User: What surface does this nanobody cover on its target, a bacterial RNase H type-1 domain-containing protein?

Target: MNFIIYTDGASRGNPGQSACGIVIQSPDGVIWVQDGKYLGITTNNVAEYHAVLWACQRLISDFTKHLPTSVEFRLDSLLLASQLSGKYKVKNANLQVLHQQIKELEKNLGQVTYNYTPRANNFLADKMANMVLDKQLSA

Starting nanobody: QVQLQESGGGLVQAGGSLRLSCAASGNIRRNDEFGWYRQAPGKEREFVAAINYDGDSLYADSVKGRFTISRDNAKNTVYLQMNSLKPEDTAVYYCASINTDYWGQGTQVTVSS

Co-folded model of the target and the binder:
Amino acid sequence: MNFIIYTDGASRGNPGQSACGIVIQSPDGVIWVQDGKYLGITTNNVAEYHAVLWACQRLISDFTKHLPTSVEFRLDSLLLASQLSGKYKVKNANLQVLHQQIKELEKNLGQVTYNYTPRANNFLADKMANMVLDKQLSA
Amino acid sequence: QVQLQESGGGLVQAGGSLRLSCAASGNIRRNDEFGWYRQAPGKEREFVAAINYDGDSLYADSVKGRFTISRDNAKNTVYLQMNSLKPEDTAVYYCASINTDYWGQGTQVTVSS
């Protein structure tokens, strides 16, 4: 089964209150997962990595009868897409841990790619992350 | 909305150096990524370099080792230090807010042999 995944991390401050958002869909545009998750205090880049990690976990847990053959991640960060593609070295120790966890989970996902997408095309993942933050910070 | 203004372009001899500046203003978020693209006459616009808030950078292979991107977060200004310039580097250089798709007007760099 082929998946397209939009991910976004959001932070109110860097570091600050943070959340991530994910959208897991088929290439024909059917949305299977549209969700957000509060992360606590962290950085923008850590939140972005958590979004990717969480999407991998959801693919493994929620789609056991529809094994992935390809997964295309779409990120609105050129630098993070390049890091996850192996084209740029991850220097930050916290990001290295998350990067390693993501690479381990990729072994269950068939062919995985990471591509940059403009922020306007990542609207729904951004919305999911910000809705979680808005709810968390107004409570 | 982000507004971008480039400066520092000009004419330089091969082997020389130039420093481009890009002043960013407007609604700038900390997760905004900035970069430089260039377009030579009759060619497609091509990626040169990118930088994020934390100073992580990415370079096109053609400029790696010769160009350095940097940013001053307090001034919302992005720089491109261009060393060992070649005639092939002749182009209009554009500053971009990459992940929000805003662009400057461009600055001409001409490298003479």

Advisor: The site spans the target's polar residues around Asn14 and Asn45, a largely hydrophobic patch including Leu78, Leu79 and Tyr88, and a stretch from Tyr116 to Arg119. All structures and binding changes here are computed, with none confirmed by measurement. Nanobody numbering is sequential, and each step starts from the parent sequence, the best design so far.

User: The starting nanobody has no reliable pose to show contacts. Is the target bound less tightly with glutamine in place of the binder's Arg30 in CDR1 and glutamate in place of Asp54 in CDR2?

Advisor: No, more tightly, the predictions say, and both swaps stay. Gln30 grazes the target's Gly13 and Asn14, while Glu54 hydrogen-bonds to its Asn45. Glutamate's longer reach may help, though either swap could be responsible.

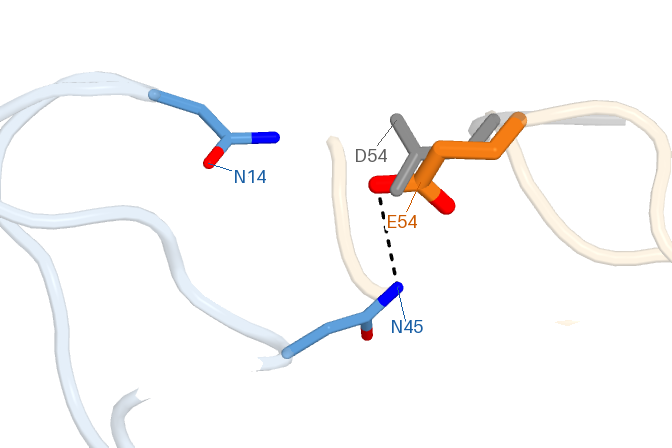
Glutamate in place of Asp54 near Asn14 and Asn45, with the old side chain gray, the new orange and target residues blue. Throughout, dashed lines are the polar contacts of just the one model drawn; the description keeps to bonds found in a majority of the models.

User: The binder's Arg29 lies near the target's Arg119, also positive. How does lysine in its place affect the bound state?

Advisor: The modelled stability is about the same, so Arg29 stays. Lys29 only brushes Arg119, and keeping the positive charge probably changes little.

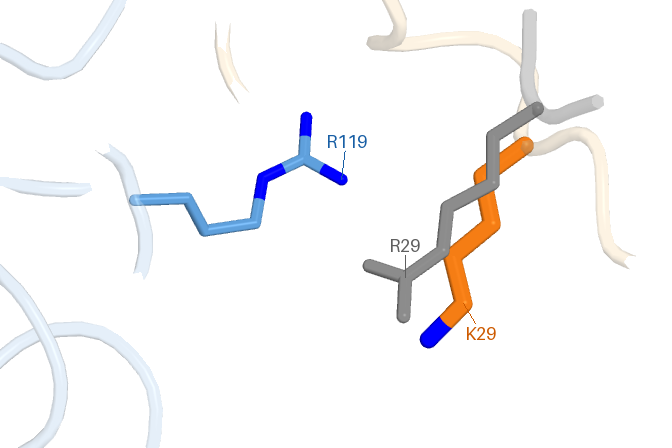
Lysine in place of Arg29, beside the target's Arg119.

User: In CDR2, Ser57's backbone hydrogen-bonds to the target's Tyr88, and Leu58 rests on its Leu78 and Ser82. Is affinity intact with aspartate in place of Ser57 and methionine in place of Leu58?

Advisor: Predicted affinity actually increases, and both join the parent sequence. Asp57 keeps the backbone bond, and Met58 lies against Leu79, Ser82 and Tyr88. Flexible methionine may fit this patch better, but its share is not isolated.

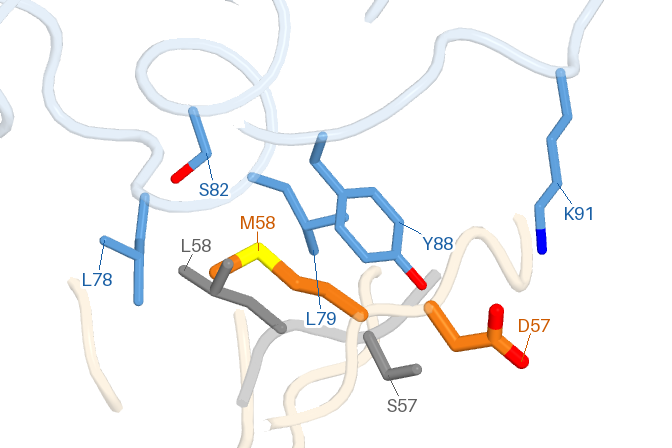
Aspartate in place of Ser57 and methionine in place of Leu58, near the target's Leu78, Leu79 and Tyr88.

User: The binder's Ala50 skims the target's Leu79. Does binding weaken with lysine in place of Ala50 and serine in place of Met58?

Advisor: Yes, greatly in the prediction, so both are dropped. No reliable pose remains. A bulky charge beside leucine and the loss of methionine's hydrophobic cover could each hurt.

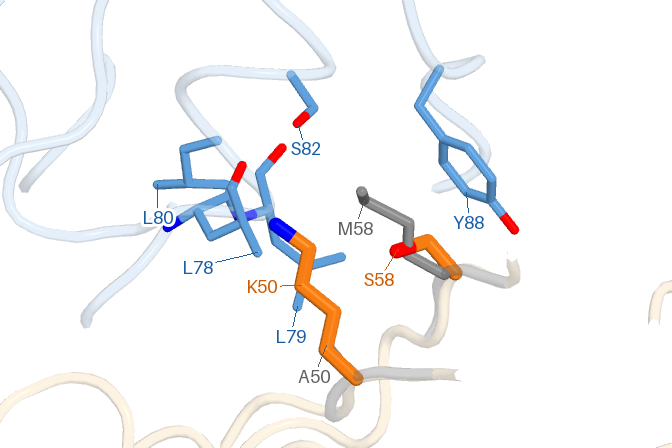
Lysine in place of Ala50 and serine in place of Met58, overlaid on the earlier pose near the target's Leu79 and Tyr88.

User: Glu33 in CDR1 hydrogen-bonds to the target's Ser77 and Leu78 backbone, and touches Leu79. What does histidine in its place do to the bound state?

Advisor: The computed complex is strongly destabilised, and Glu33 stays. The pose becomes uncertain, suggesting that a histidine ring cannot reproduce the carboxylate's anchoring bonds.

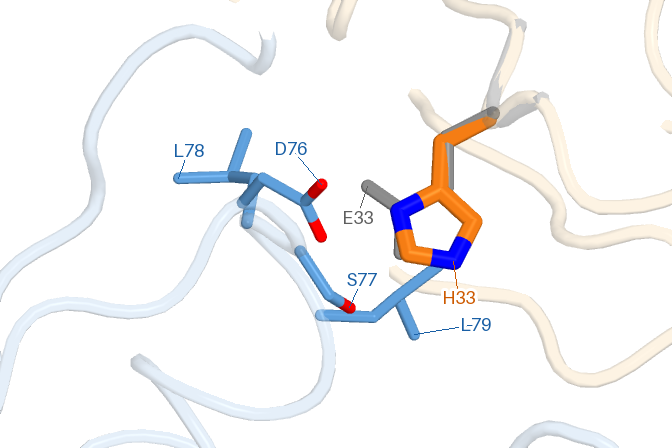
Histidine in place of Glu33, overlaid on the earlier pose near the target's Ser77, Leu78 and Leu79.

User: The binder's Gln30 now hydrogen-bonds to the target backbone at Gly13 and Asn14. Does asparagine in its place preserve affinity?

Advisor: Predicted affinity rises, and the swap is kept. Asn30 still bonds to Gly13 and Asn14 and adds hydrogen bonds to the target's Ser11 and Asn44. The shorter amide seems to fit this polar corner better.

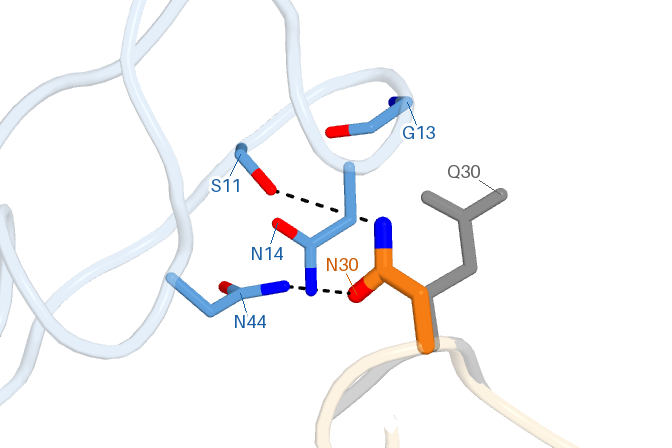
Asparagine in place of Gln30, among the target's Ser11, Gly13, Asn14 and Asn44.

User: The binder's Asp57 now forms a salt bridge with the target's Lys91, while Met58 covers Leu78, Leu79, Ser82 and Tyr88. Is binding looser with serine in place of Asp57 and glutamate in place of Met58?

Advisor: Yes, much looser in the model, and neither is kept. The salt bridge disappears. Glu58 hydrogen-bonds to Tyr88 and still meets Leu79, but a charge probably suits this greasy patch poorly.

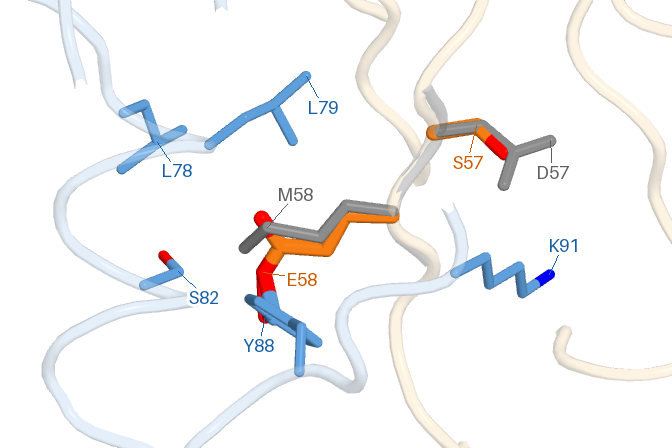
Serine in place of Asp57 and glutamate in place of Met58, near the target's Leu79, Tyr88 and Lys91.

User: Asn52 in CDR2 lightly touches the target's Asn45 and Leu79, and Asn99 in CDR3 bonds backbone to backbone with its Arg119. How does the complex respond to glycine in place of Asn52 and glutamine in place of Asn99?

Advisor: It is predicted to be greatly stabilised, and both carry forward. Gly52 just grazes Leu79, while Gln99 keeps the backbone bond and also leans on Arg119. The binder's Ile98 gains contact with the target's Tyr116, though Asn30 loses its bonds to Asn44. Closer CDR3 packing or extra room in CDR2 could explain the gain.

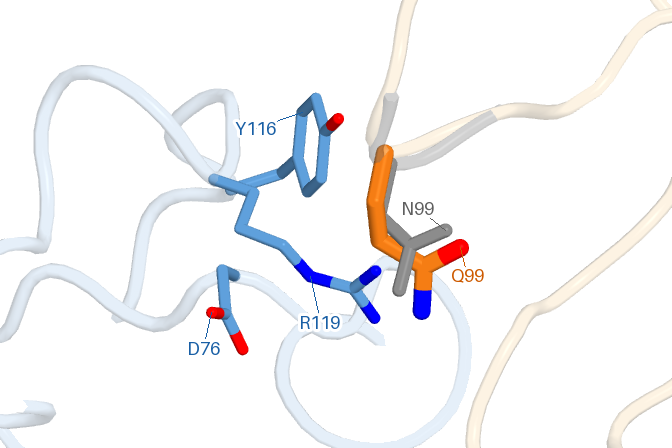
Glutamine in place of Asn99, near the target's Asp76, Tyr116 and Arg119.

User: The binder's Asn31 rests on the target's Asn44 and hydrogen-bonds to Arg119, while Ile51 brushes Leu79. Does affinity survive glycine in place of Asn31 and tyrosine in place of Ile51?

Advisor: No, predicted affinity drops sharply, so both are discarded. Gly31 loses the Arg119 bond, and Tyr51 finds no lasting contact. The binder's Asn30 and Glu54 also lose bonds to the target's Asn14, suggesting that the loops shift.

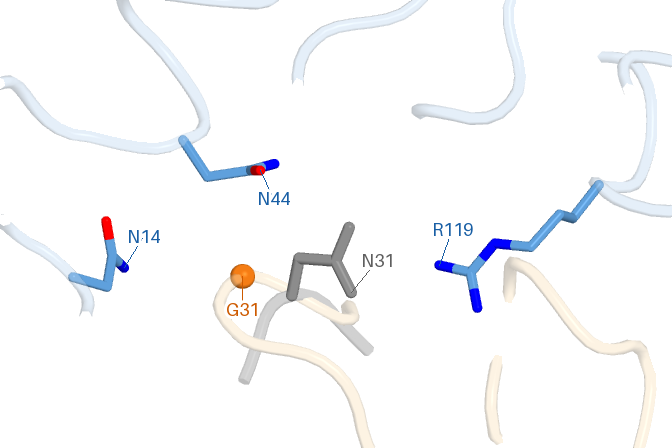
Glycine in place of Asn31, near the target's Asn14, Asn44 and Arg119.

User: Tyr53 in CDR2 lies against the target's Asn14. Is the target held less tightly with methionine in its place?

Advisor: Yes, far less tightly by prediction, and Tyr53 stays. Met53 hardly reaches Asn14, so the broad, flat ring probably supplies packing that a slender chain cannot.

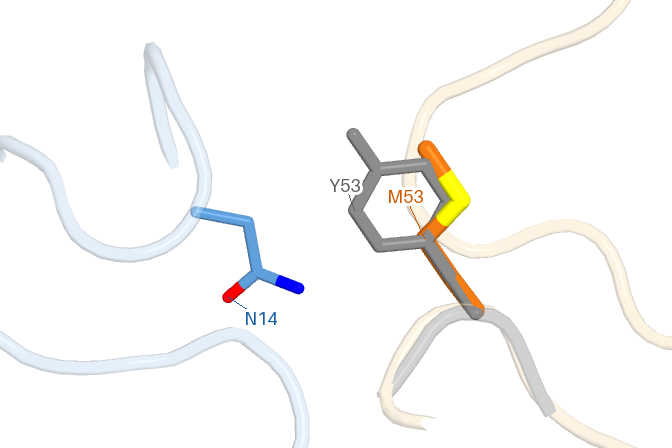
Methionine in place of Tyr53, beside the target's Asn14.

User: The binder's Asp57 now only skims the target's Leu79 and Tyr88, and Tyr59's backbone bonds to Tyr88. What happens to the bound state with isoleucine in place of Asp57 and methionine in place of Tyr59?

Advisor: It is destabilised in the model, and the parent sequence stands. Met59 keeps the backbone bond and Ile57 grazes Leu79. The binder's Asp56 loses its bond to the target's Asn45, but the contacts give no clear cause.

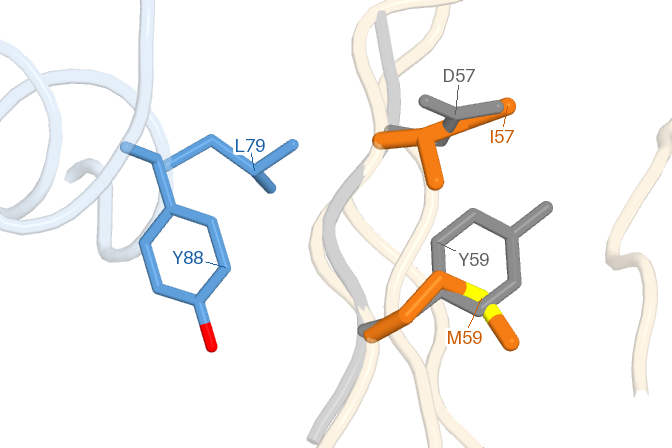
Isoleucine in place of Asp57 and methionine in place of Tyr59, near the target's Leu79 and Tyr88.

User: Is affinity maintained with serine in place of the binder's Ile51 and arginine in place of Tyr53, which meet the target's Leu79 and Asn14 respectively?

Advisor: No, computed affinity falls steeply, and both are dropped. Ser51 makes no stable contact, and Arg53 only brushes Asn14, which the binder's Asn30 also releases. This fits a need for the ring, though Ser51 may contribute.

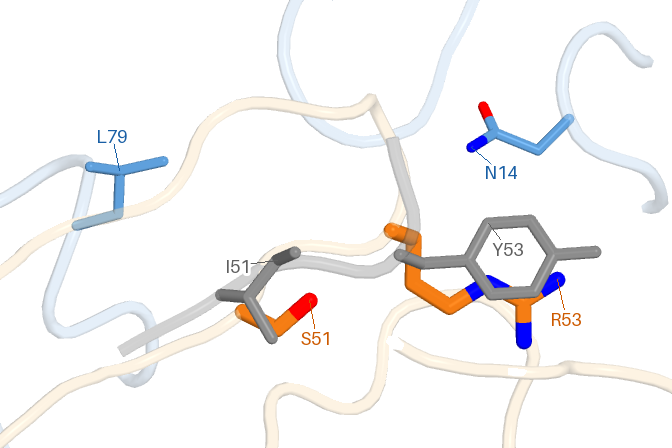
Serine in place of Ile51 and arginine in place of Tyr53, near the target's Leu79 and Asn14.

User: The binder's Asn30 packs against the target's Asn14, and Ile98 against its Leu78 and Tyr116. Does binding loosen with serine in place of Asn30 and leucine in place of Ile98?

Advisor: Yes, predicted binding is much weaker, and neither stays. Both positions keep their backbone hydrogen bonds, but Ser30 loses the packing on Asn14 and Leu98 that on Tyr116. Side-chain shape seems to matter at one or both.

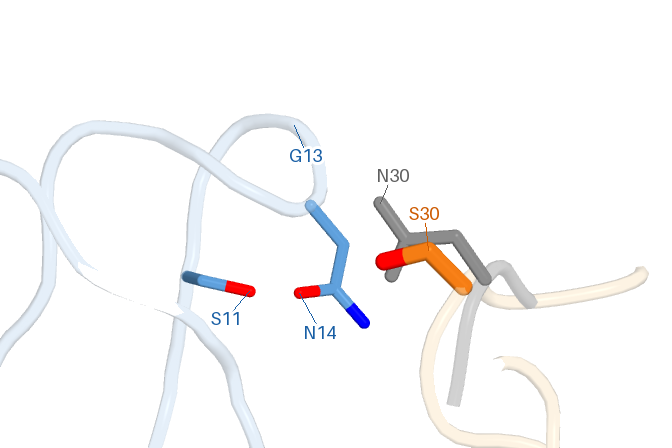
Serine in place of Asn30, near the target's Ser11, Gly13 and Asn14.

User: The binder's Glu54 hydrogen-bonds to the target's Asn14, Asn45 and Asn44 backbone, and touches Thr43. How does glutamine in its place affect the complex?

Advisor: The modelled complex is much less stable, so Glu54 stays. Gln54 bonds only to Asn14. This cluster of donors probably favors a carboxylate, whose oxygens both accept hydrogen bonds.

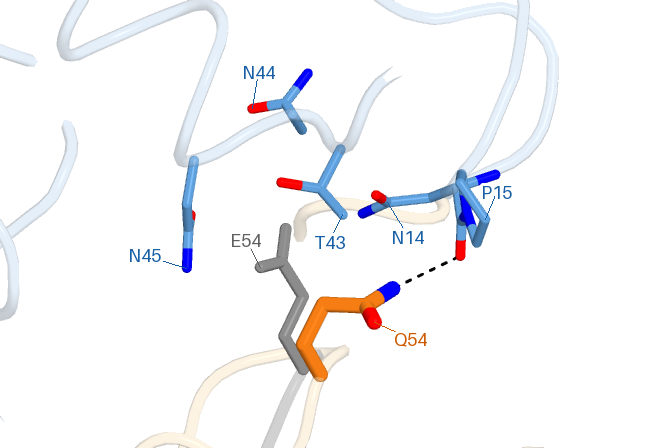
Glutamine in place of Glu54, near the target's Asn14, Thr43, Asn44 and Asn45.

User: Is affinity intact if that glutamine comes with tryptophan in place of the binder's Met58, on the target's leucine patch?

Advisor: No, predicted affinity plunges, and the pair is rejected. No dependable pose emerges. Gln54 alone is already costly, so tryptophan's own effect is unclear.

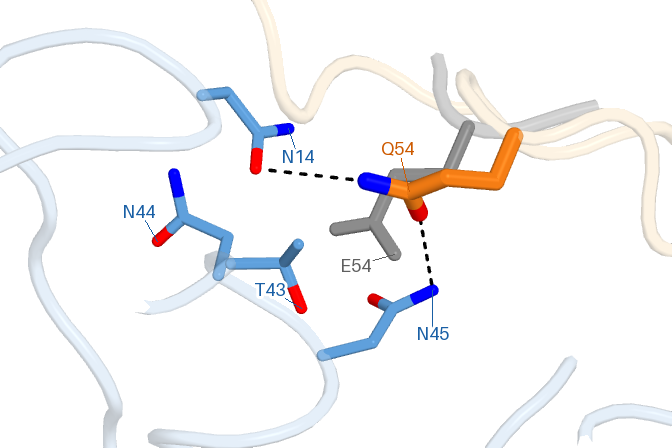
Glutamine in place of Glu54, with the target's Asn14, Thr43, Asn44 and Asn45.

User: Is binding weaker with aspartate in place of the binder's Glu54, in that asparagine cluster, and threonine in place of Asp57, at the edge of the target's Leu79 and Tyr88?

Advisor: Yes, far weaker as computed, and neither is adopted. Asp54 still bonds to Asn14 and Asn45 but loses their backbone-rich surroundings at Thr43 and Asn44, while Thr57 merely grazes Leu79. Reach probably matters alongside charge, though threonine may share the cost.

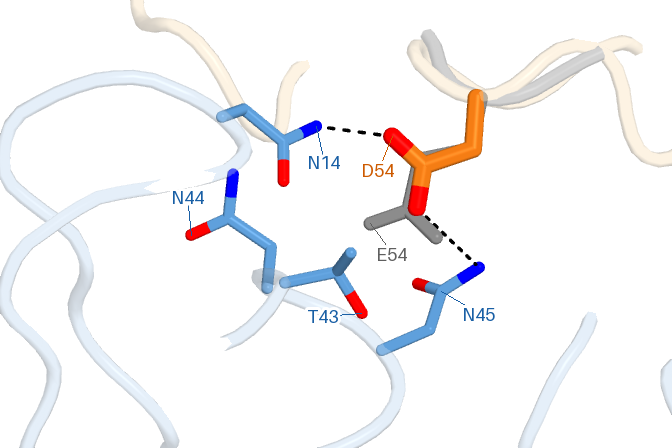
Aspartate in place of Glu54, near the target's Asn14, Thr43, Asn44 and Asn45.

User: Thr100 in CDR3 brushes the target's Arg119. How does the bound state fare with aspartate in place of Thr100 and leucine in place of Met58 on the hydrophobic patch?

Advisor: It is predicted to be destabilised, so the parent sequence stands. Asp100 forms a salt bridge with Arg119, but Leu58 misses the target's Leu79. The lost packing may outweigh the new charge pair.

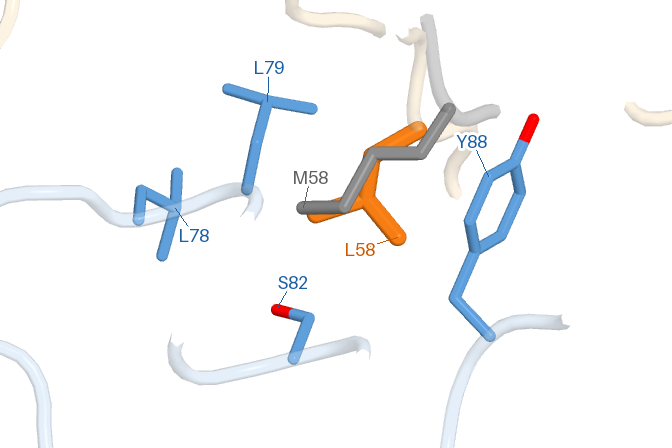
Leucine in place of Met58, near the target's Leu78, Leu79, Ser82 and Tyr88.

User: Which design is best overall?

Advisor: The one carrying Asn30, Gly52, Glu54, Asp57, Met58 and Gln99. It has a confidently modelled interface and is predicted to bind far better than the start.

Final nanobody: QVQLQESGGGLVQAGGSLRLSCAASGNIRNNDEFGWYRQAPGKEREFVAAIGYEGDDMYADSVKGRFTISRDNAKNTVYLQMNSLKPEDTAVYYCASIQTDYWGQGTQVTVSS

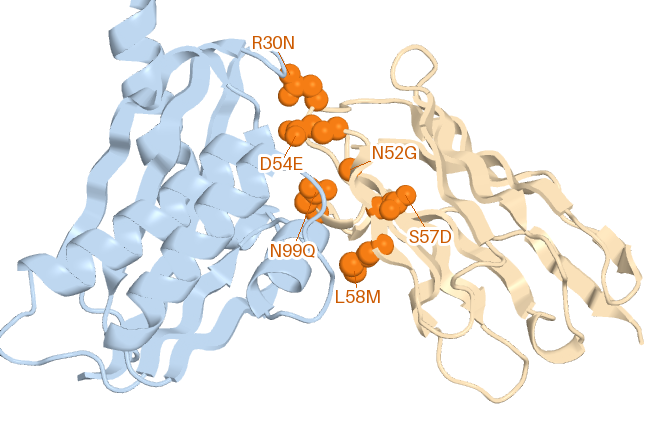
The final complex, with the target pale blue, the binder pale orange and side chains differing from the start as orange spheres.

User: What does this target want from a binder?

Advisor: The predictions favor glutamate at binder position 54 for the target's asparagine cluster and at 33 for Ser77 and the Leu78 backbone, with tyrosine at 53 and asparagine at 30 against Asn14. Single swaps support each of these.

Paired swaps point, less firmly, to methionine at 58 over the target's leucines and Tyr88, isoleucine at 98 against Tyr116, and Asn31 and Gln99 beside Arg119, which also forms a salt bridge with the binder's Asp32. Gly52 and Asp57 accompany predicted gains despite little final contact.

The predictions argue against replacing either glutamate, removing the ring at 53, putting small polar or charged side chains at 58, or trading hydrophobic packing for an extra salt bridge.